Substitutions in a nanobody designed against a RidA family protein

A tyrosine on a helix, set between a glutamate and a lysine side chain, is the landmark of this site on a RidA family protein from Bacteroidota. The binder is a nanobody of 122 residues. All structures and binding effects described here are computed, and none has been measured.

Target sequence: MRTNWSSNTKLEKDFGFSRAVQIGNTLEVSGTSALEGTKIIGIGDITLQTEYIIKKIEFTLEEAGFSLADVVRTRIFIKDISKWEEVAQVHSYLFGTVMPASTLVEVSNLIHPDLLLEIEAQAVKENT

Starting nanobody: QVQLVESGGGSAQPGGSLRLSCAVSGSITRFDILGWFRQAPGKQRELVARIFVSTGIINYADSVKGRFTISRDNGWNTVYLQSNSLKPEDSAVYYCNVQRINVREEGVDDYWGQGTQVTVSS

Here is the predicted structure of the unmutated complex.
């Protein structure tokens, strides 16, 4: 069974995407940033943006009945690769026992200049 | 309601030390970020030091690195700033700040103390 999880944002409606898509025991969490409506959390503050983003992903996971422990992949899109260690420090703490497959790459732009990174995630529950 | 009460401010000579304390009502473990900011006359409030509670990450302003140390005591719900090797440019009102990341409300909840004056003679 397919479930589209929504935050009911204008952007989701206008561009035709969900906060997350669930099929069976898998959950695909959309690219998540520190953008809330027109507000950006943690301007100039990559550590705060990273923690905010991962907590937002965790909230989405929990609403769908998943947890961070179910995460099998993260993809991290960062504007300034020289800041990779600050992002990795937060990621390592929060995923240090989960150990997901991960990608961290530099991108030229995100949808707003004050967004420093974006993260997407995939979660899978084991069948029992 | 969150209450923050700073103490430990006062006067110091250059090279001296002060230890600032911030008593937080209830448990400080319910907050995601614990920190100290300062504001000198005619200047913007600036971050001095903070702790990210869940990760243990600590950030310091460049102007205080190696001289100031932030710490906490969960048993007494207190945040400290040990301020060593004080300089006249460290003179400011120091504010305790605690923050909760609140993804349900799409933001960060901010709580501030009343401030405590630190004055370093020139």

Numbering is sequential along each chain and follows no antibody scheme. The tyrosine is target Tyr52, in a helical stretch with Thr47, Leu48, Glu51, Lys55, Lys56 and Phe59. Another helical stretch supplies Gln89, Val90, Tyr93 and Leu94, and loops supply Glu36, Lys39, Ile41 and Asp45. Every substitution is in the nanobody, and each mutant is compared with its parent, the best design so far.

1. What do T55V and I57W, both in CDR2, do to the starting design? Result: Predicted affinity falls, and the parent stays. Val55 rests against target Tyr93 as threonine does. Trp57 keeps isoleucine's contacts with target Thr47 and Gln89 but trades Val90 for Tyr93. The bulky ring may fit less well, or the threonine hydroxyl may be missed.

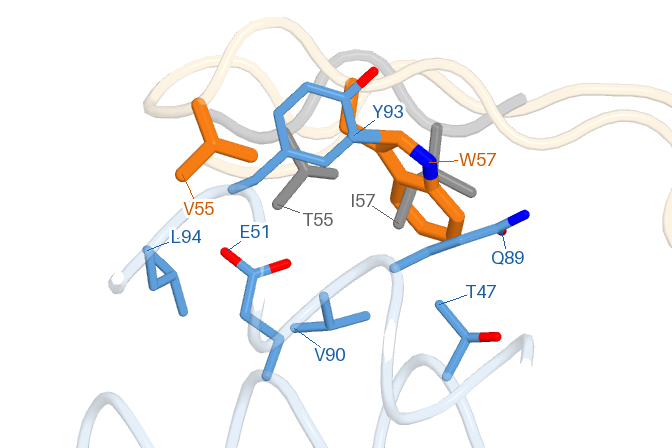
I57W and T55V near target Thr47, Gln89, Val90 and Tyr93, with old side chains gray, new ones orange and target residues blue. Only one of the repeated predictions is pictured each time, with dashes for its possible hydrogen bonds; the text follows the consensus of the predictions, so the two can differ.

2. How does the design respond to R50Q with I57V, on the edges of CDR2? Result: The pair is predicted to be harmless but brings no gain, so it is dropped. Gln50 replaces arginine's salt bridge to target Asp45 with a hydrogen bond. The smaller Val57 keeps target Gln89 and reaches Tyr93 instead of Thr47 and Val90, while nanobody Ile33 settles against target Leu48. A neutral polar partner seems acceptable to Asp45.

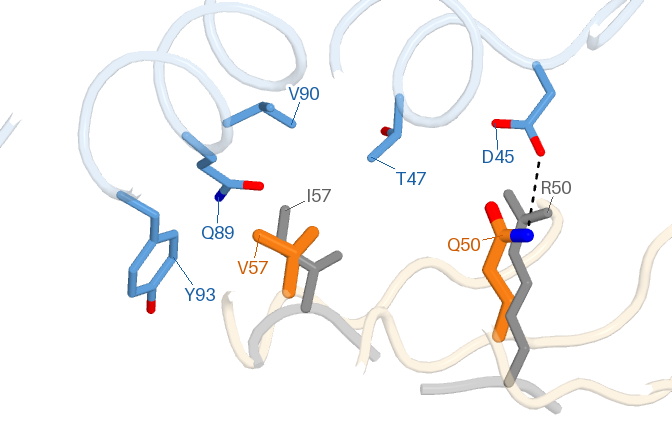
I57V and R50Q with target Asp45, Thr47, Gln89 and Tyr93.

3. What if R50K is paired with E106W in CDR3? Result: Predicted affinity holds level, and the parent is kept. Lysine, also positive, preserves the salt bridge to target Asp45. Trp106 lies against target Glu36 as glutamate does, without the clash of like charges, yet that relief yields no net benefit here.

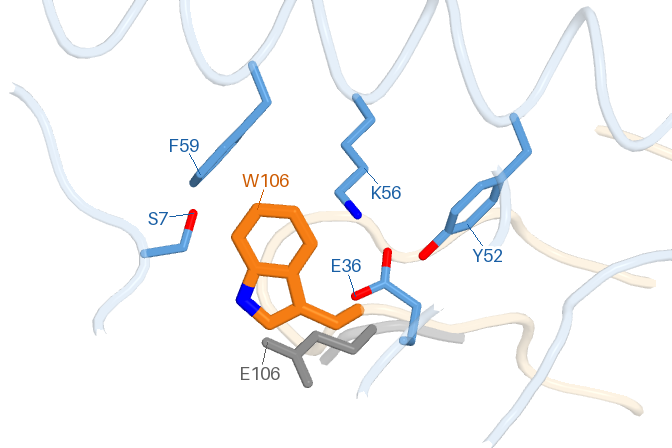
E106W with target Glu36, Tyr52, Lys56 and Phe59.

4. How do F52W in CDR2 and G107Q in CDR3 fare? Result: The mutant outperforms in silico and becomes the parent. Trp52 covers target Thr47 and Leu48 as phenylalanine does, but with a broader ring. Gln107 gives up glycine's backbone hydrogen bond to target Tyr52 and only grazes it, Lys39 and Ile41. Nanobody Ile57 also leaves target Val90. These contacts do not readily explain the gain.

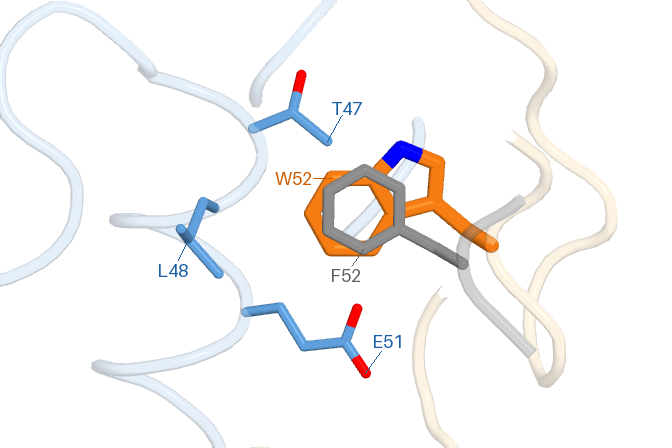
F52W with target Thr47, Leu48 and Glu51.

5. What follows from R50F together with R104N in CDR3? Result: Predicted affinity falls steeply, and the mutant is discarded. In the parent, Arg50 pairs with target Asp45 and Arg104 leans on target Phe59. The mutant cannot be placed reliably, so its contacts are unknown. Phenylalanine offers a carboxylate neither charge nor a hydrogen bond donor, a plausible cause, though the shorter Asn104 may contribute.

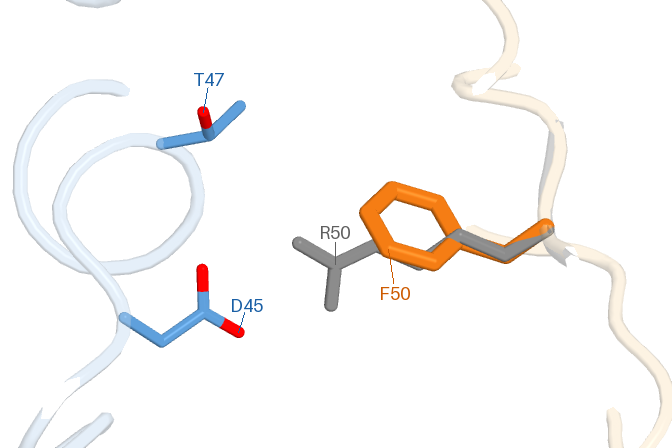
R50F, laid onto the parent's pose, with target Asp45 and Thr47.

6. What is the effect of S54Q in CDR2 with E106G in CDR3? Result: This pair is predicted to be helpful and is carried forward. Position 54 exchanges a backbone hydrogen bond to target Tyr93 for a hydrogen bond to Lys55. Gly106 keeps the parent's backbone bond to target Lys39 while removing the negative charge beside Glu36. Nanobody Gln107 gains a backbone bond to target Tyr52, and Val108 packs on that ring. Since Trp106 also removes the charge without a net gain, glycine's flexibility may matter, but neither substitution is tested alone.

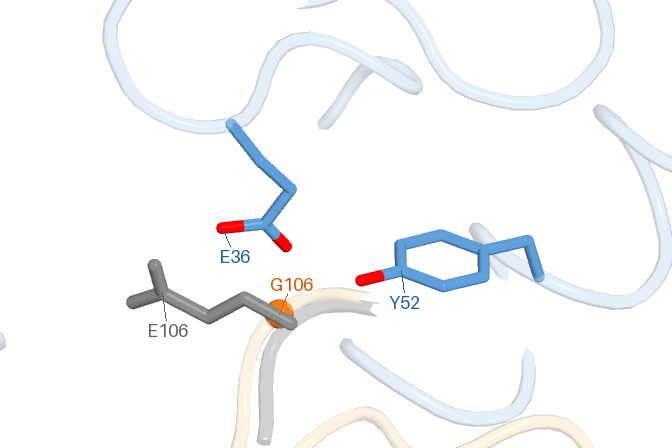
E106G with target Glu36 and Tyr52.

7. What happens with R50L and, in CDR3, I101F? Result: The mutant underperforms badly in silico and is set aside. No dependable pose emerges. Leucine cannot hydrogen bond to target Asp45 as Arg50 can. The parent's Ile101 nestles among target Leu48, Glu51, Tyr52 and Lys55, where a rigid ring may not fit. Either could account for the loss.

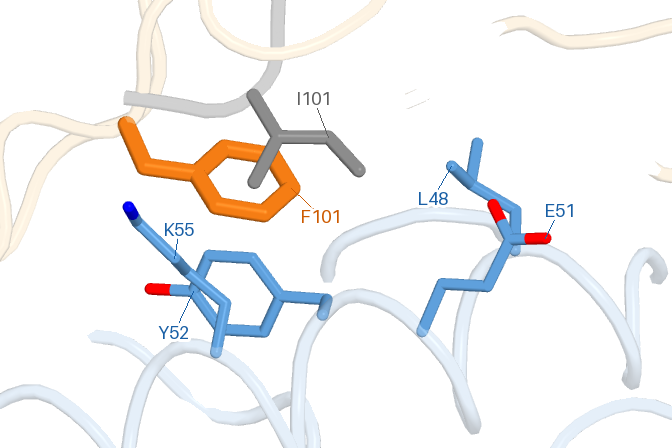
I101F with target Leu48, Glu51, Tyr52 and Lys55.

8. Where do W52F and T55N, both in CDR2, leave the design? Result: Predicted affinity is about the same, and the parent remains. Phe52 touches the same target residues as tryptophan now does: Thr47, Leu48 and Glu51. Asn55 stays on target Tyr93 and adds a hydrogen bond to Glu51, and nanobody Asp32 is no longer close to that like charge. Either tryptophan is dispensable here or Asn55 makes up for it.

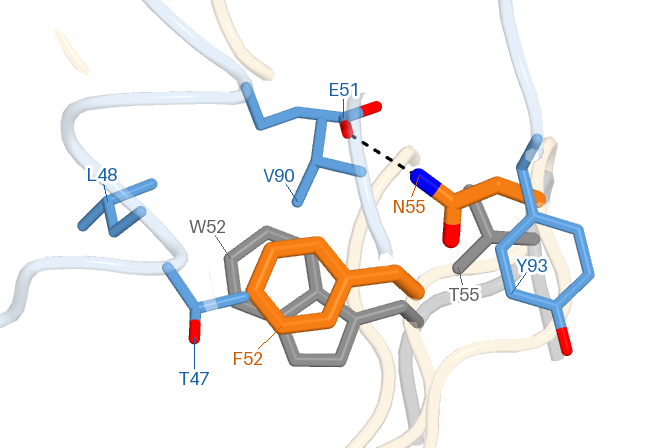
W52F and T55N with target Thr47, Leu48, Glu51 and Tyr93.

9. What do two tyrosines do, D32Y in CDR1 and R104Y in CDR3? Result: They are predicted to be very harmful and are not kept. Asp32 forms a salt bridge with target Lys55, despite lying near Glu51, whereas Tyr32 finds no lasting contact. Tyr104 still packs on target Phe59, and nanobody Trp52 gains a hydrogen bond to target Glu51. The broken salt bridge is the likelier cause.

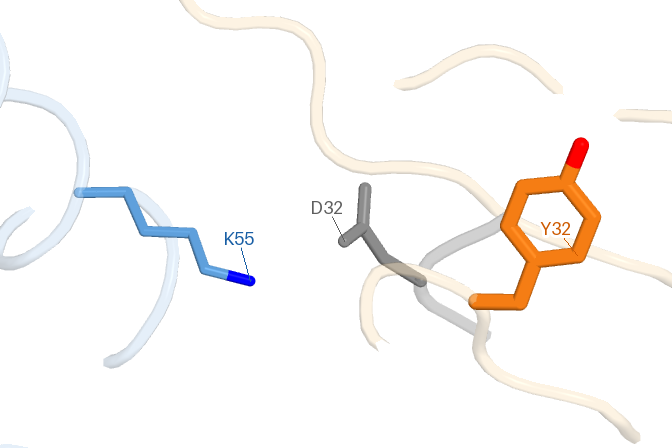
D32Y with target Lys55.

10. How does D32S fare alongside R50K? Result: Predicted affinity falls, so the parent stands. Ser32 only brushes target Glu51 and Lys55, and nanobody Val108 slips off target Tyr52. Lys50 maintains the salt bridge to target Asp45, as in mutant 3. This suggests that aspartate's attraction to Lys55 outweighs its repulsion from Glu51.

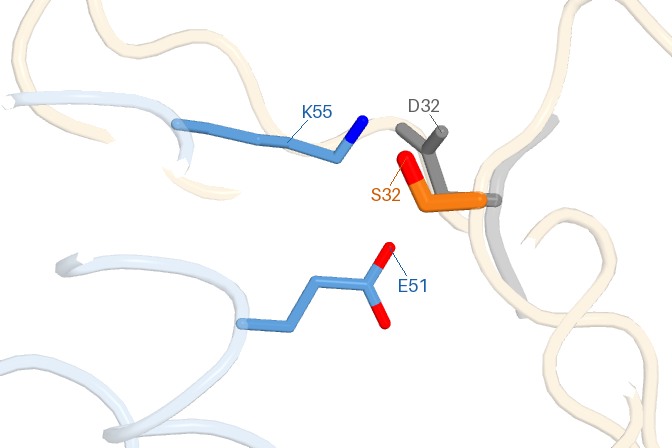
D32S with target Glu51 and Lys55.

11. What comes of Q54S in CDR2 with Q107R in CDR3? Result: The pair is neutral in silico and is left behind. Ser54 trades glutamine's hydrogen bond to target Lys55 for one to Glu51 and a backbone bond to Tyr93. Arg107 loses the backbone bond to target Tyr52 and merely skims it, Lys39 and Ile41. Position 54 appears to accept either polar residue, which hints that Gly106 matters more in mutant 6.

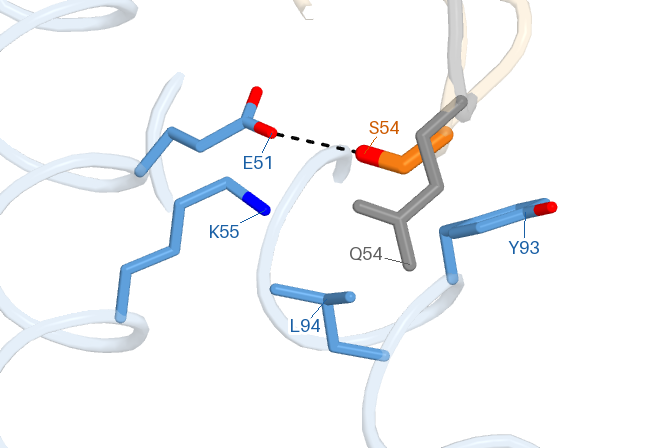
Q54S with target Glu51, Lys55, Tyr93 and Leu94.

12. What do W52M and I57N in CDR2 change? Result: Predicted affinity hardly moves, and the parent is retained. Met52 keeps only target Thr47, letting go of Leu48 and Glu51. Asn57 adds a hydrogen bond to isoleucine's packing on target Gln89. Neighbors may compensate, as nanobody Ile33 meets target Leu48, and nanobody Gln54 packs on target Glu51 and bonds through the backbone to Tyr93.

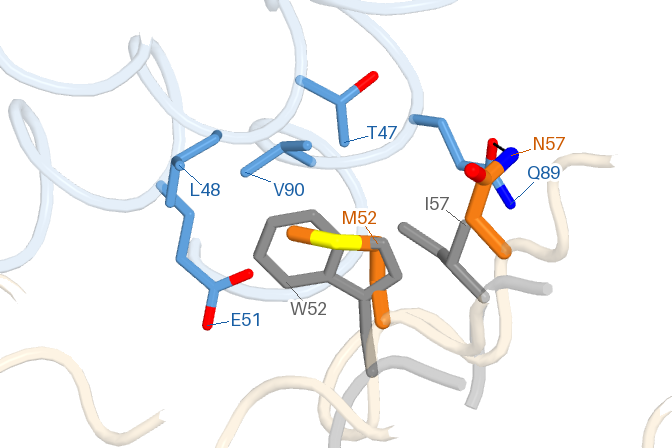
W52M and I57N with target Thr47, Leu48, Glu51 and Gln89.

13. How does R50M perform with V103L in CDR3? Result: Predicted affinity drops sharply, and the mutant is rejected. Its position on the target is uncertain. Methionine, like phenylalanine and leucine, denies target Asp45 a good polar partner. The parent's Val103 sits among target Tyr52, Lys55, Lys56 and Phe59, where leucine could be too long. The two effects cannot be separated.

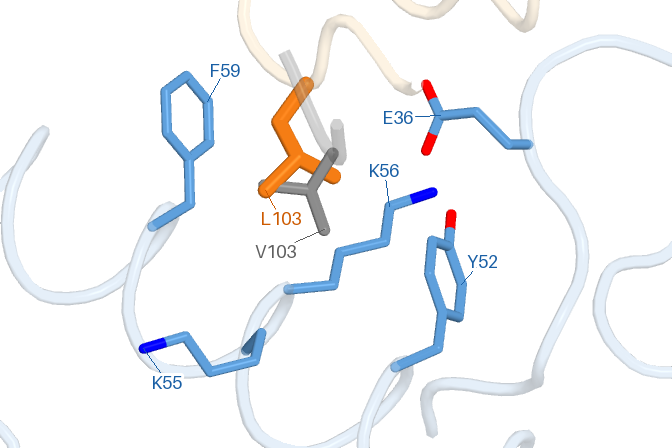
V103L with target Tyr52, Lys55, Lys56 and Phe59.

14. What about D32Y in CDR1 combined with Q54I in CDR2? Result: The mutant underperforms by a wide margin in silico, and the parent continues. Target Lys55 loses both Asp32's salt bridge and Gln54's hydrogen bond, gaining only packing from nanobody Phe31. Tyr32 makes no steady contact, and Ile54 scarcely reaches target Tyr93. Nanobody Gln107 and Val108 also release target Tyr52. Lys55 apparently needs a polar partner.

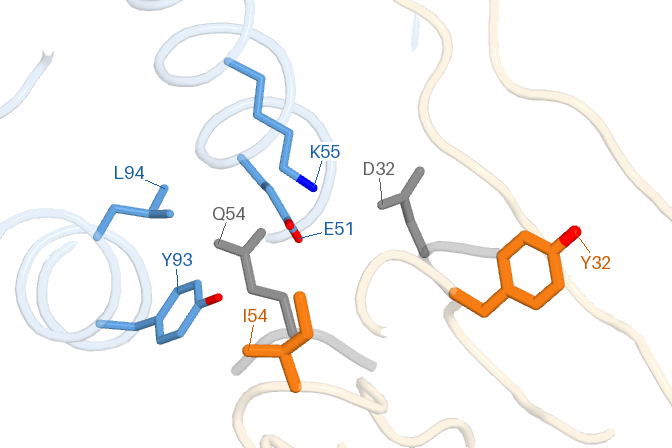
Q54I and D32Y with target Glu51, Lys55 and Tyr93.

15. What is the outcome of I57L in CDR2 with V103W in CDR3? Result: The pair is predicted to be severely harmful and is dropped. The mutant has no trustworthy pose. The parent's Ile57 touches only target Gln89, and valine and asparagine are tolerated at that position. Suspicion therefore falls on tryptophan, probably too large for Val103's place among target Tyr52, Lys55, Lys56 and Phe59.

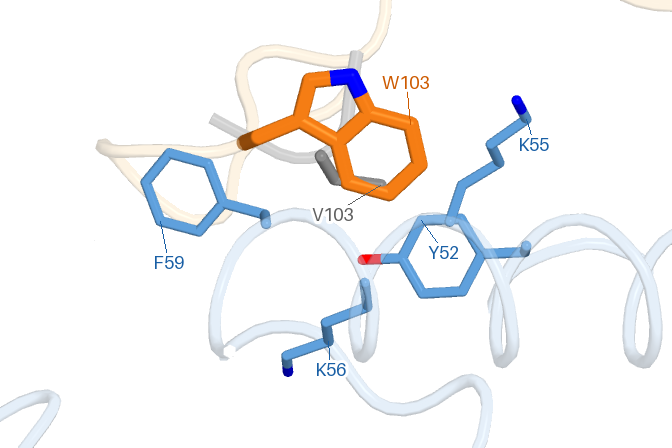
V103W with target Tyr52, Lys55, Lys56 and Phe59.

16. What do I33W in CDR1 and I57M in CDR2 bring? Result: Predicted affinity rises, and the mutant replaces the parent. Ile33 hardly reaches target Leu48, whereas Trp33 packs on Thr47 and hydrogen bonds to Glu51. Met57 keeps the contact with target Gln89. Nanobody Trp52 shifts from target Thr47 and Leu48 toward Val90 and bonds to Glu51, which nanobody Asp32 now also packs against. Nanobody Val108 leaves target Tyr52. Tryptophan's mix of flat surface and NH donor may suit this partly polar patch, though Met57 could share the credit.

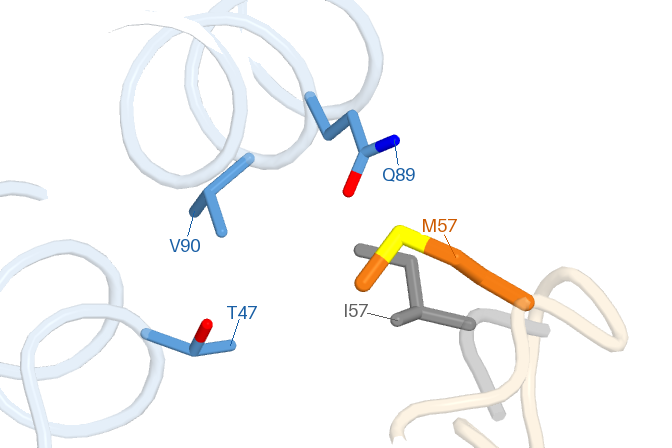
I57M with target Thr47, Gln89 and Val90.

Mutant 16 is the best design overall and far outperforms the start in silico, with a confidently modelled interface. It carries I33W, F52W, S54Q, I57M, E106G and G107Q.

Final nanobody: QVQLVESGGGSAQPGGSLRLSCAVSGSITRFDWLGWFRQAPGKQRELVARIWVQTGMINYADSVKGRFTISRDNGWNTVYLQSNSLKPEDSAVYYCNVQRINVREGQVDDYWGQGTQVTVSS

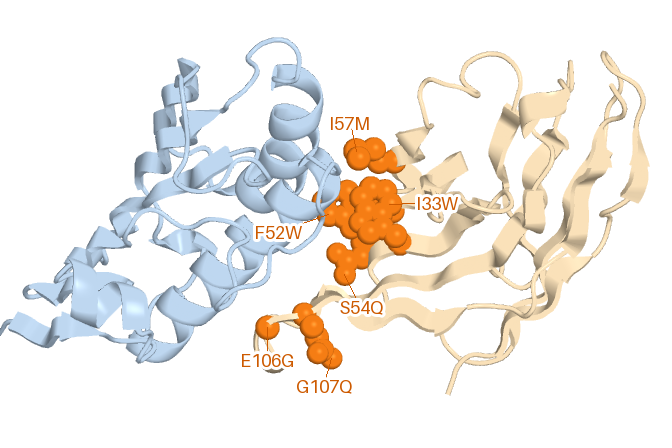
The whole final complex, with the target pale blue, the nanobody pale orange and side chains that differ from the start as orange spheres.

What does this target want from a binder? The predictions favor partners for its charges: aspartate at nanobody position 32 for target Lys55, and arginine, lysine or glutamine at 50 for target Asp45. They favor keeping compact, branched Ile101 and Val103 against the helix around target Tyr52. In the best design, tryptophans at 33 and 52 both hydrogen bond to target Glu51, the first covering Thr47 and the second Val90, Tyr93 and Leu94. Nanobody Gly106 bonds through the backbone to target Lys39 without putting a charge beside Glu36. Nanobody Thr55, Met57, Arg104 and Val108 complete the interface on target Tyr93, Gln89, Phe59 and Leu48, respectively.

Nanobody positions 52, 54 and 57 allow some variety. The predictions argue against removing Asp32, placing a hydrophobic residue at 50, or enlarging 101 or 103. Each warning rests on paired substitutions, and the evidence is thinnest at 101, whose only replacement comes with a hydrophobic residue at 50.